# Reading the mutations in a minibinder against a Herminiimonas GAF domain protein

Target, a GAF domain-containing protein from Herminiimonas: MPQQANEMTAAGRAEHEDLAQVIARIERLGKGLFGVTACVVLLHAPDEVLAETAFSSSAHRFCAGLPLGEALQLMPEKASPFSPALGKVDNFEVRFCALQPLRDRAGNVVGRVALIHERTRDFTSGDGHWMVDLAALIERELHFSGFSAASSRTGS

Starting binder, 65 residues: MRRRLTPEERRRLEVAAEFYRLVIRVATRFLARSRDPGERAELRRDIREAARSLARVERILAADQ

Structure prediction before any mutation:
Amino acid sequence: MPQQANEMTAAGRAEHEDLAQVIARIERLGKGLFGVTACVVLLHAPDEVLAETAFSSSAHRFCAGLPLGEALQLMPEKASPFSPALGKVDNFEVRFCALQPLRDRAGNVVGRVALIHERTRDFTSGDGHWMVDLAALIERELHFSGFSAASSRTGS
Amino acid sequence: MRRRLTPEERRRLEVAAEFYRLVIRVATRFLARSRDPGERAELRRDIREAARSLARVERILAADQ
Repeated sequence: MPQQANEMTAAGRAEHEDLAQVIARIERLGKGLFGVTACVVLLHAPDEVLAETAFSSSAHRFCAGLPLGEALQLMPEKASPFSPALGKVDNFEVRFCALQPLRDRAGNVVGRVALIHERTRDFTSGDGHWMVDLAALIERELHFSGFSAASSRTGS
Repeated sequence: MRRRLTPEERRRLEVAAEFYRLVIRVATRFLARSRDPGERAELRRDIREAARSLARVERILAADQ
């Protein structure tokens, strides 16, 4: 029985490592694309390894604590110089956040991508188009990698 | 009135080009593995759209010289 191949082959292990590397690249690109202080991708994985990666930085922990809805959330919904900080991350106060749920092919929420910024910021229709494209990129990569949303935390 | 990109605008567009190159690469990889005709058609459309976005970004960057 070649089911000993339940261990990942070298190609399968490289593919798994590629997902982590792509996510990190996407976070870097998202930061630059939107001109924000941080772009954070969090996956609702049943695997403890991916869950611990979600708490690897102050920015990741802050974004993990945000309530997640069904659609794009802007915090605050409109920019104002008088809006209070949403919280603090390392060495900056968060004054703007955009939070987008990530979904699998069945429509289940399996994660989030967040933009956080230290100054107030508008979210234009152009930003919206880029966010849609960013979310789609992440969702395709999850599907390609075989990522599973079978977690009791998200849907049971 | 101003057609020149600020340094920040140029940098963000350079990142956008890198982003759309990644979109194309990922979708192409997935297309190579997909056997579902509907999914394949959707991926081809996504690649075409990303390629158009990339071309637009590259044209803007080229014109900024």

The site is mostly helical. It includes a hydrophobic patch around target L29, L33 and L137, bordered by R25 and D133, and continues toward R140, E141 and F144. The binder lays its first helix along this surface, with some help from its second. Nothing here rests on binding measurements: the structures and effects are all predicted.

## R12E

Binder R12, in the first helix, hydrogen-bonds to the backbone of target L33, rests against F34 and forms a salt bridge with D127, though it also lies near R121. The predicted affinity with R12E falls far below that of the starting design, and no reliable binding pose emerges. Glutamate cannot donate that hydrogen bond and would likely repel D127.

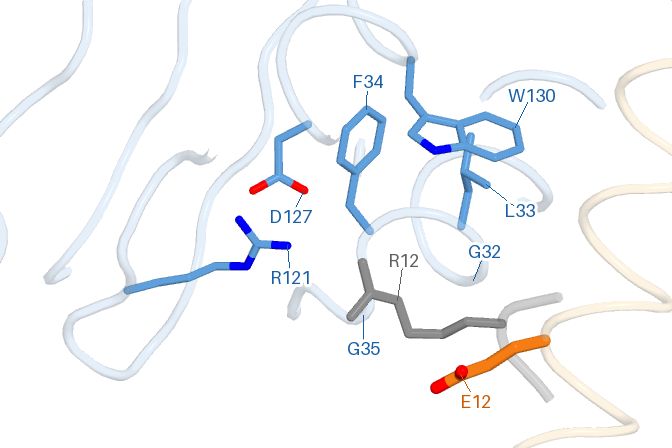
R12E near target L33, F34, R121 and D127, with the old side chain gray, the new one orange and target residues blue. These views use one predicted model apiece and draw its polar contacts as dashes; a bond that most other predictions lack is treated as absent in the text.

## R25Q

Binder R25 sits close to the target's own R25. In the computational screen, R25Q is predicted to strengthen binding. The glutamine only grazes the target arginine, so the gain probably comes from removing repulsion. Q25 is carried forward.

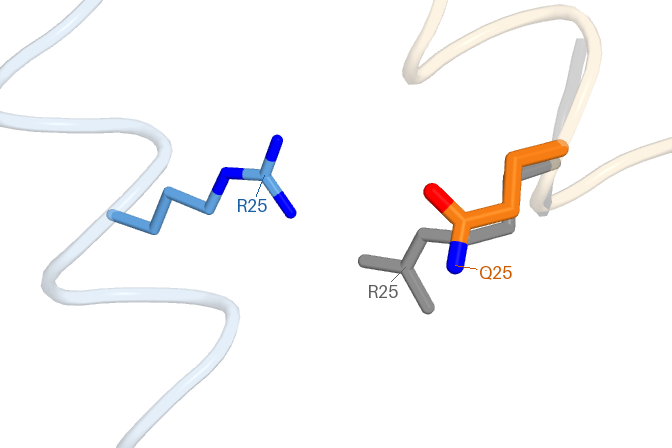
Binder R25Q beside target R25.

## F30L

Farther along the first helix, binder F30 lies against target R140, E141 and F144. In terms of predicted binding, F30L is a step backward from the best design so far. Leucine touches H143 and F144 instead, and the binder's second helix loses its packing on F144. In this setting, the smaller side chain may cover the surface less well.

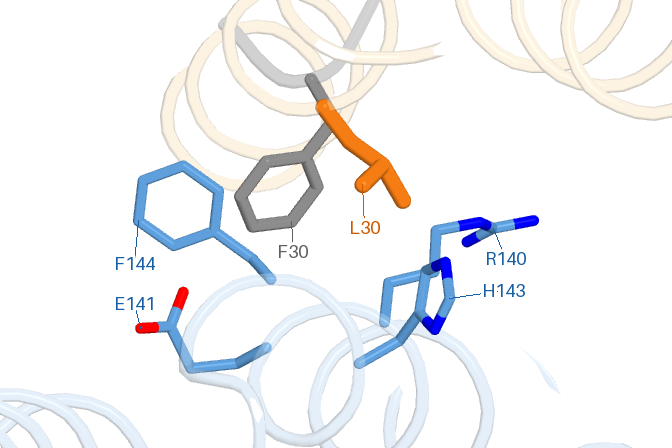
F30L with target R140, E141, H143 and F144.

## A27N

Binder A27 hardly reaches target R140. For the A27N variant, the computed affinity improves. Asparagine hydrogen-bonds to R140, a plausible source of the gain, since its amide oxygen suits arginine's donor groups. Nearby, binder V26 picks up target E141, and binder E39 pairs with target R105. N27 joins Q25 in the best design so far.

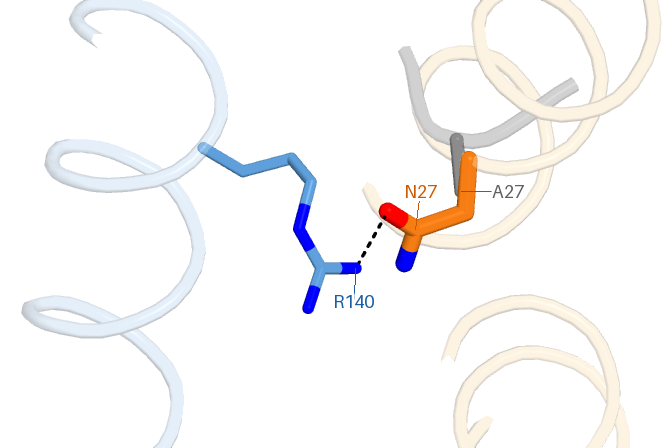
A27N beside target R140.

## E18W, F30Y, R33A and E39D

Binder E18 rests on target L29, and F30 on R140, E141 and F144. Binder R33 contacts both the ring and backbone of F144, while E39 in the second helix engages R105, H143 and F144. Modelled engagement of the target drops sharply with these four mutations.

W18 and A33 make no lasting contact, although Y30 hydrogen-bonds to E141 and D39 keeps the glutamate's partners. The bond from binder N27 to R140 and the salt bridge from binder R29 to E141 also vanish. No single mutation can be blamed.

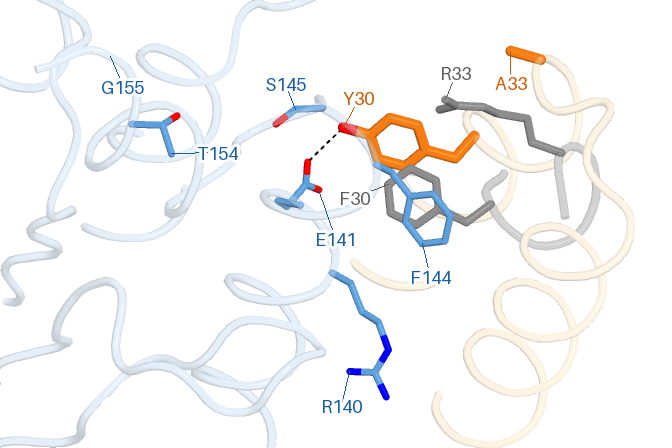
F30Y and R33A near target R140, E141, F144 and S145.

## F30L with N27 present

Binder F30 still covers target R140, E141 and F144, now with N27 a helical turn away. The affinity predicted with F30L trails that of the best design so far. Leucine keeps R140 and F144 but gives up E141, and binder F19 loses touch with target L137. Reduced coverage is again a possible cause.

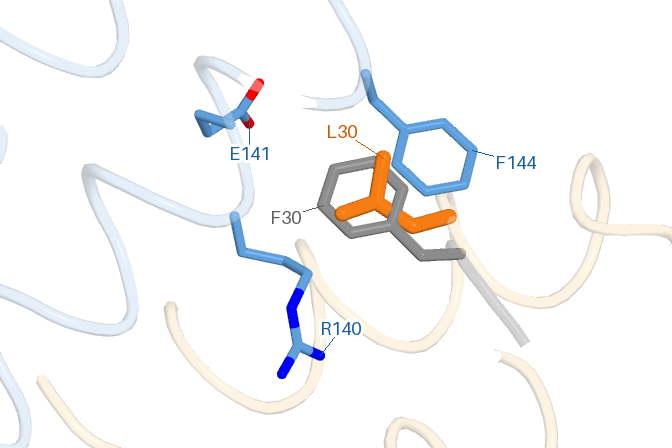
F30L with target R140, E141 and F144.

## V23L

Binder V23, midway along the first helix, packs against target L137. The computation has V23L weakening binding. Leucine touches the same residue and finds no new partner, so the contacts do not explain the loss.

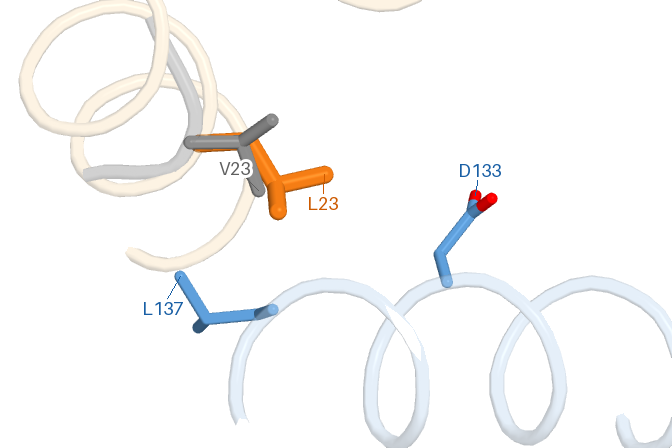
V23L near target D133 and L137.

## F19H

Binder F19 sits among target L33, D133, L134 and L137. For predicted binding, F19H is a large step backward. Histidine leaves all of these and touches W130 instead. A polar ring is probably a poor match for this leucine-rich patch.

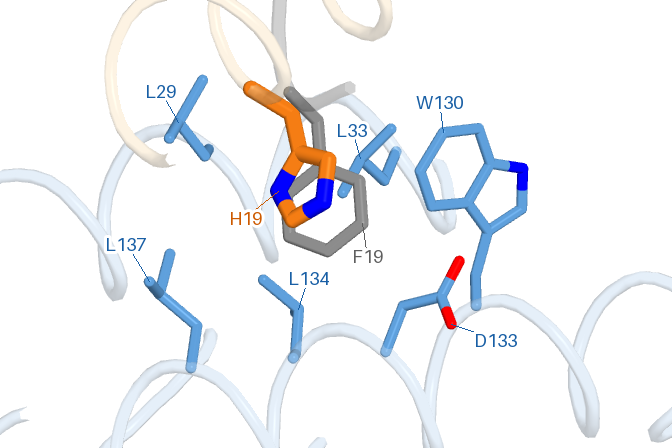
F19H among target L29, L33, W130, D133, L134 and L137.

## F19I, V23L, F30L and D46T

Binder F19 occupies the leucine patch, V23 touches target L137, and F30 covers R140, E141 and F144. In the second helix, D46 forms a salt bridge with R140. For this combined variant, the predicted affinity improves, and all four mutations are carried forward.

I19 now lies on target L29 and L33, L23 spans A136 and L137, and L30 meets R140, H143 and F144. T46 only brushes R140. Binder Y20 gains packing on D133, and V26 on R140.

V23L and F30L were each unfavorable alone, so the surrounding residues evidently matter. Perhaps reshaping several side chains together lets the helix settle differently, but the credit cannot be assigned to any one of them.

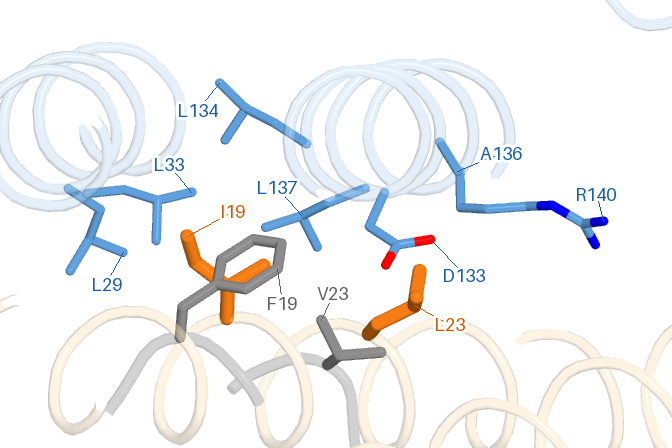
F19I and V23L with target L29, L33, A136, L137 and R140.

## V15S

Binder V15 touches target L29, G32 and L33. Computed engagement of the target stays about the same with V15S. Serine keeps G32 and L33 while losing L29, which suggests that valine's extra packing adds little. V15 stays.

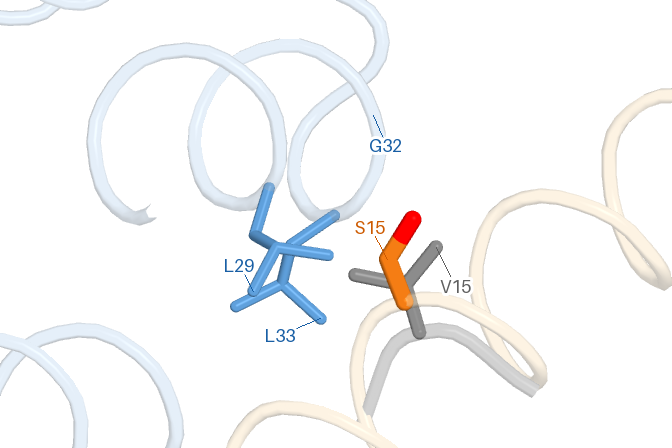
V15S against target L29, G32 and L33.

## L23F

Binder L23 lies across target A136 and L137. The predicted affinity with L23F roughly equals that of the best design so far. Phenylalanine keeps that packing and extends to R140. There seems to be room for a ring but no clear reward, and L23 stays.

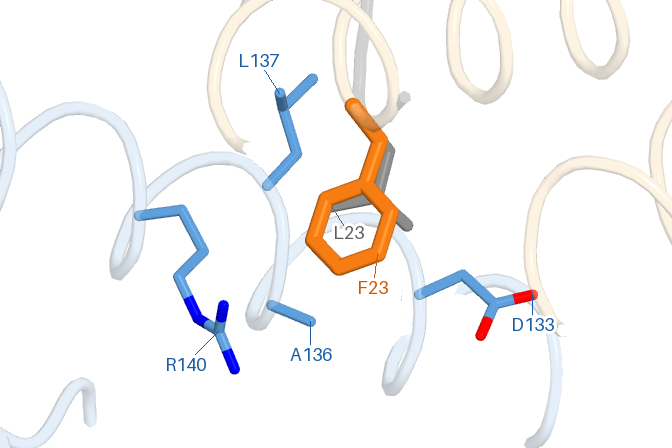
L23F near target D133, A136, L137 and R140.

## R11E, L23E, L30Y and T46D

Binder R11 has no consistent target partner, L23 covers target A136 and L137, L30 meets R140, H143 and F144, and T46 skims R140. Together these mutations are predicted to weaken binding severely, leaving no dependable pose. Putting the charge of E23 on a hydrophobic surface is a reasonable suspect, but this variant does not isolate it.

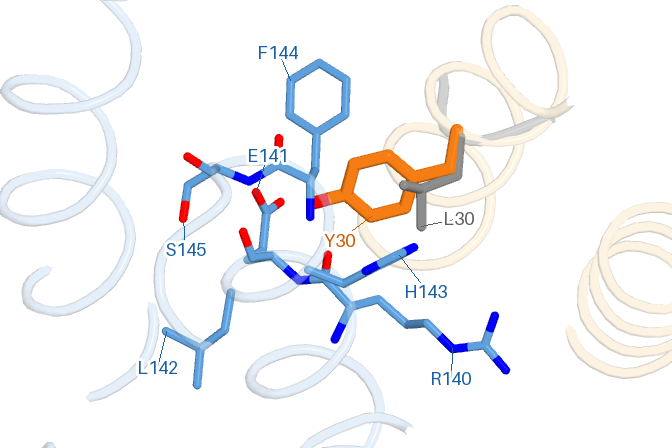
L30Y near target R140, H143 and F144, with the variant overlaid on the earlier design's pose.

## N27F

Binder N27 lies against target R140 and hydrogen-bonds to it. In terms of modelled binding, N27F is a major setback. Phenylalanine touches R140 and E141 but cannot make the hydrogen bond, and the binder shifts. Its Y20, L22 and V26 lose packing on target D133, L137 and R140, respectively. The ring's bulk probably adds to the cost of the missing bond.

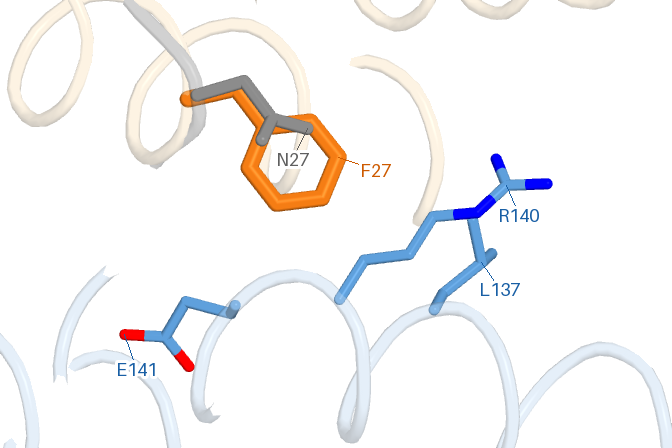
N27F near target L137, R140 and E141, with the old binder overlaid on the new pose.

## L30N

Binder L30 packs against target R140, H143 and F144. For the L30N variant, the predicted affinity declines steeply. Asparagine retains only F144, and neighboring binder V26 loses R140 and F144. A side chain that is both short and polar may be unable to hold this part of the interface together.

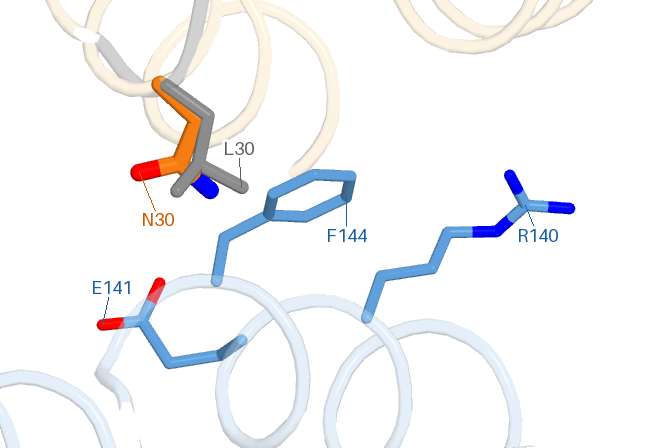
L30N near target R140, E141 and F144, with the old binder overlaid on the new pose.

## L30V

Here valine replaces the same binder leucine on target R140, H143 and F144. Predicted engagement of the target is essentially unchanged. V30 misses H143 but keeps R140 and F144, and binder L43 gains contact with R140. A short side chain seems acceptable if it is nonpolar. L30 stays.

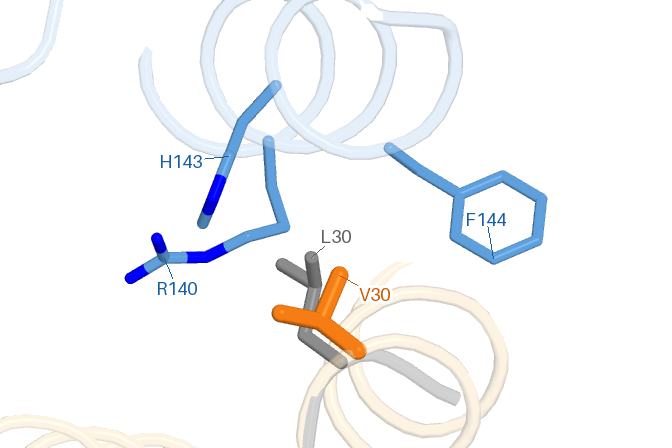
L30V with target R140, H143 and F144.

## L30Q

Glutamine takes the place of binder L30 against target R140, H143 and F144. The computed affinity with L30Q about matches that of the best design so far. Q30 keeps the leucine's partners and hydrogen-bonds to H143, while binder R33 loses its bond to the H143 backbone. The extra methylene may give glutamine the reach that asparagine lacks. L30 is kept.

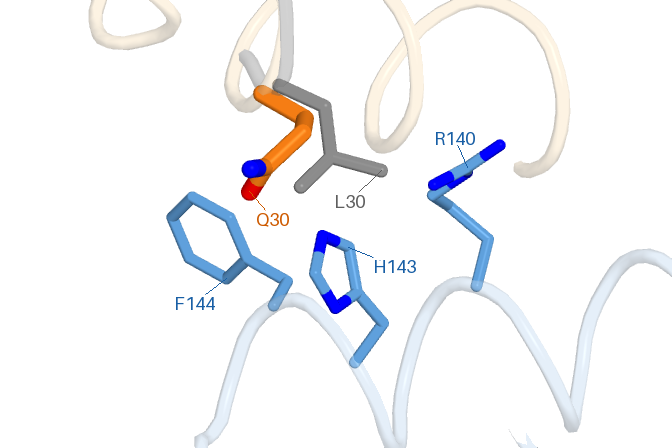
L30Q with target R140, H143 and F144.

## Q25R, N27A, L30F and T46D

These mutations restore four starting residues. Binder Q25 has no stable contact, N27 hydrogen-bonds to target R140, L30 lies on R140, H143 and F144, and T46 grazes R140. The screen predicts much weaker binding.

Binder R25 again faces target R25, A27 makes no steady contact, and F30 touches E141 and F144. D46 recovers its salt bridge with R140, but that is not enough to compensate. The result fits the earlier gains from Q25 and N27, without separating the four effects.

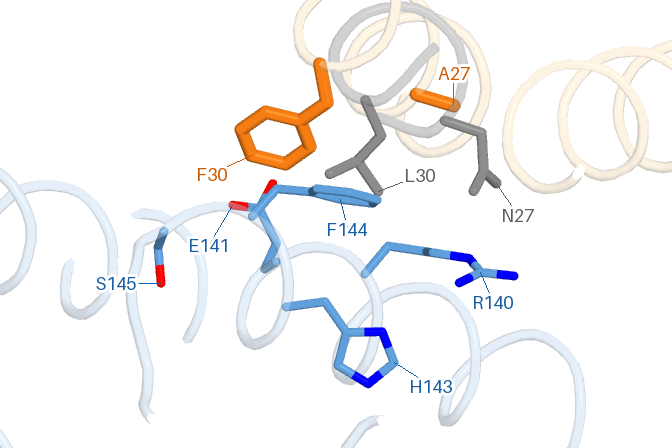
L30F and N27A near target R140, E141, H143 and F144.

## E18D

Binder E18 leans on target L29. For predicted binding, E18D is neither a real gain nor a loss. The shorter aspartate scarcely reaches L29, so that packing probably contributes little. E18 stays.

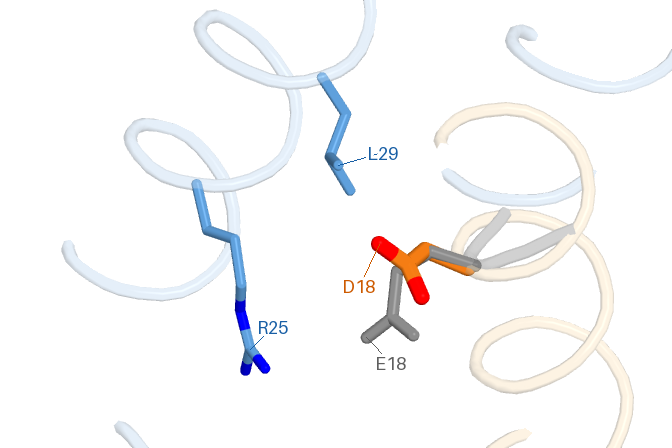
E18D near target R25 and L29.

## T46Y

Binder T46 makes only slight contact with target R140. For the T46Y variant, the modelled affinity holds about steady. Tyrosine packs against R140 and binder E42 pairs with target R105, but binder N27 loses its hydrogen bond to R140. These changes may cancel out, and T46 stays.

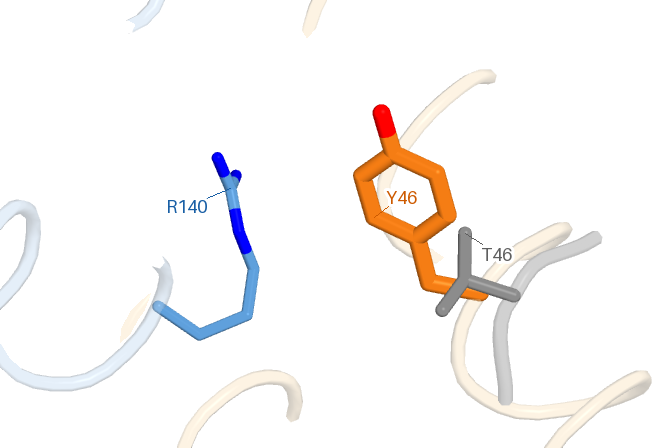
T46Y beside target R140.

## The best design and what this target wants

The best design overall carries F19I, V23L, R25Q, A27N, F30L and D46T. It is predicted to bind far better than the starting design, with a confidently modelled interface.

Final binder: MRRRLTPEERRRLEVAAEIYRLLIQVNTRLLARSRDPGERAELRRTIREAARSLARVERILAADQ

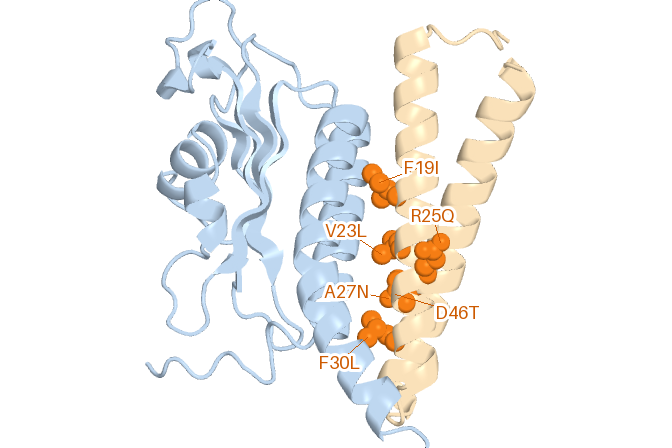
The final complex, with the target pale blue, the binder pale orange and side chains that differ from the start as orange spheres.

The predictions favor a helix with hydrophobic side chains at binder positions 19 and 23, covering target L29, L33, A136 and L137. Isoleucine at 19 works with leucine or phenylalanine at 23. Binder position 27 favors a compact hydrogen-bond acceptor, asparagine, for target R140. Position 30 needs to pack against R140 and F144, which leucine, valine and glutamine all manage in the final setting.

The models also favor keeping arginine at binder position 12, beside target L33, and neutral glutamine at 25. Binder Y20 bonds to target D133, R29 pairs with E141, R33 bonds to the H143 and F144 backbone, and E39 and E42 pair with R105 and R140, although none of these is tested alone. Positions 15, 18 and 46 tolerate the single changes tried.

The predictions argue against glutamate at binder position 12, histidine at 19, arginine at 25, phenylalanine at 27 and asparagine at 30. They also favor judging the packing residues together, since V23L and F30L each lose ground alone yet both belong to the best design.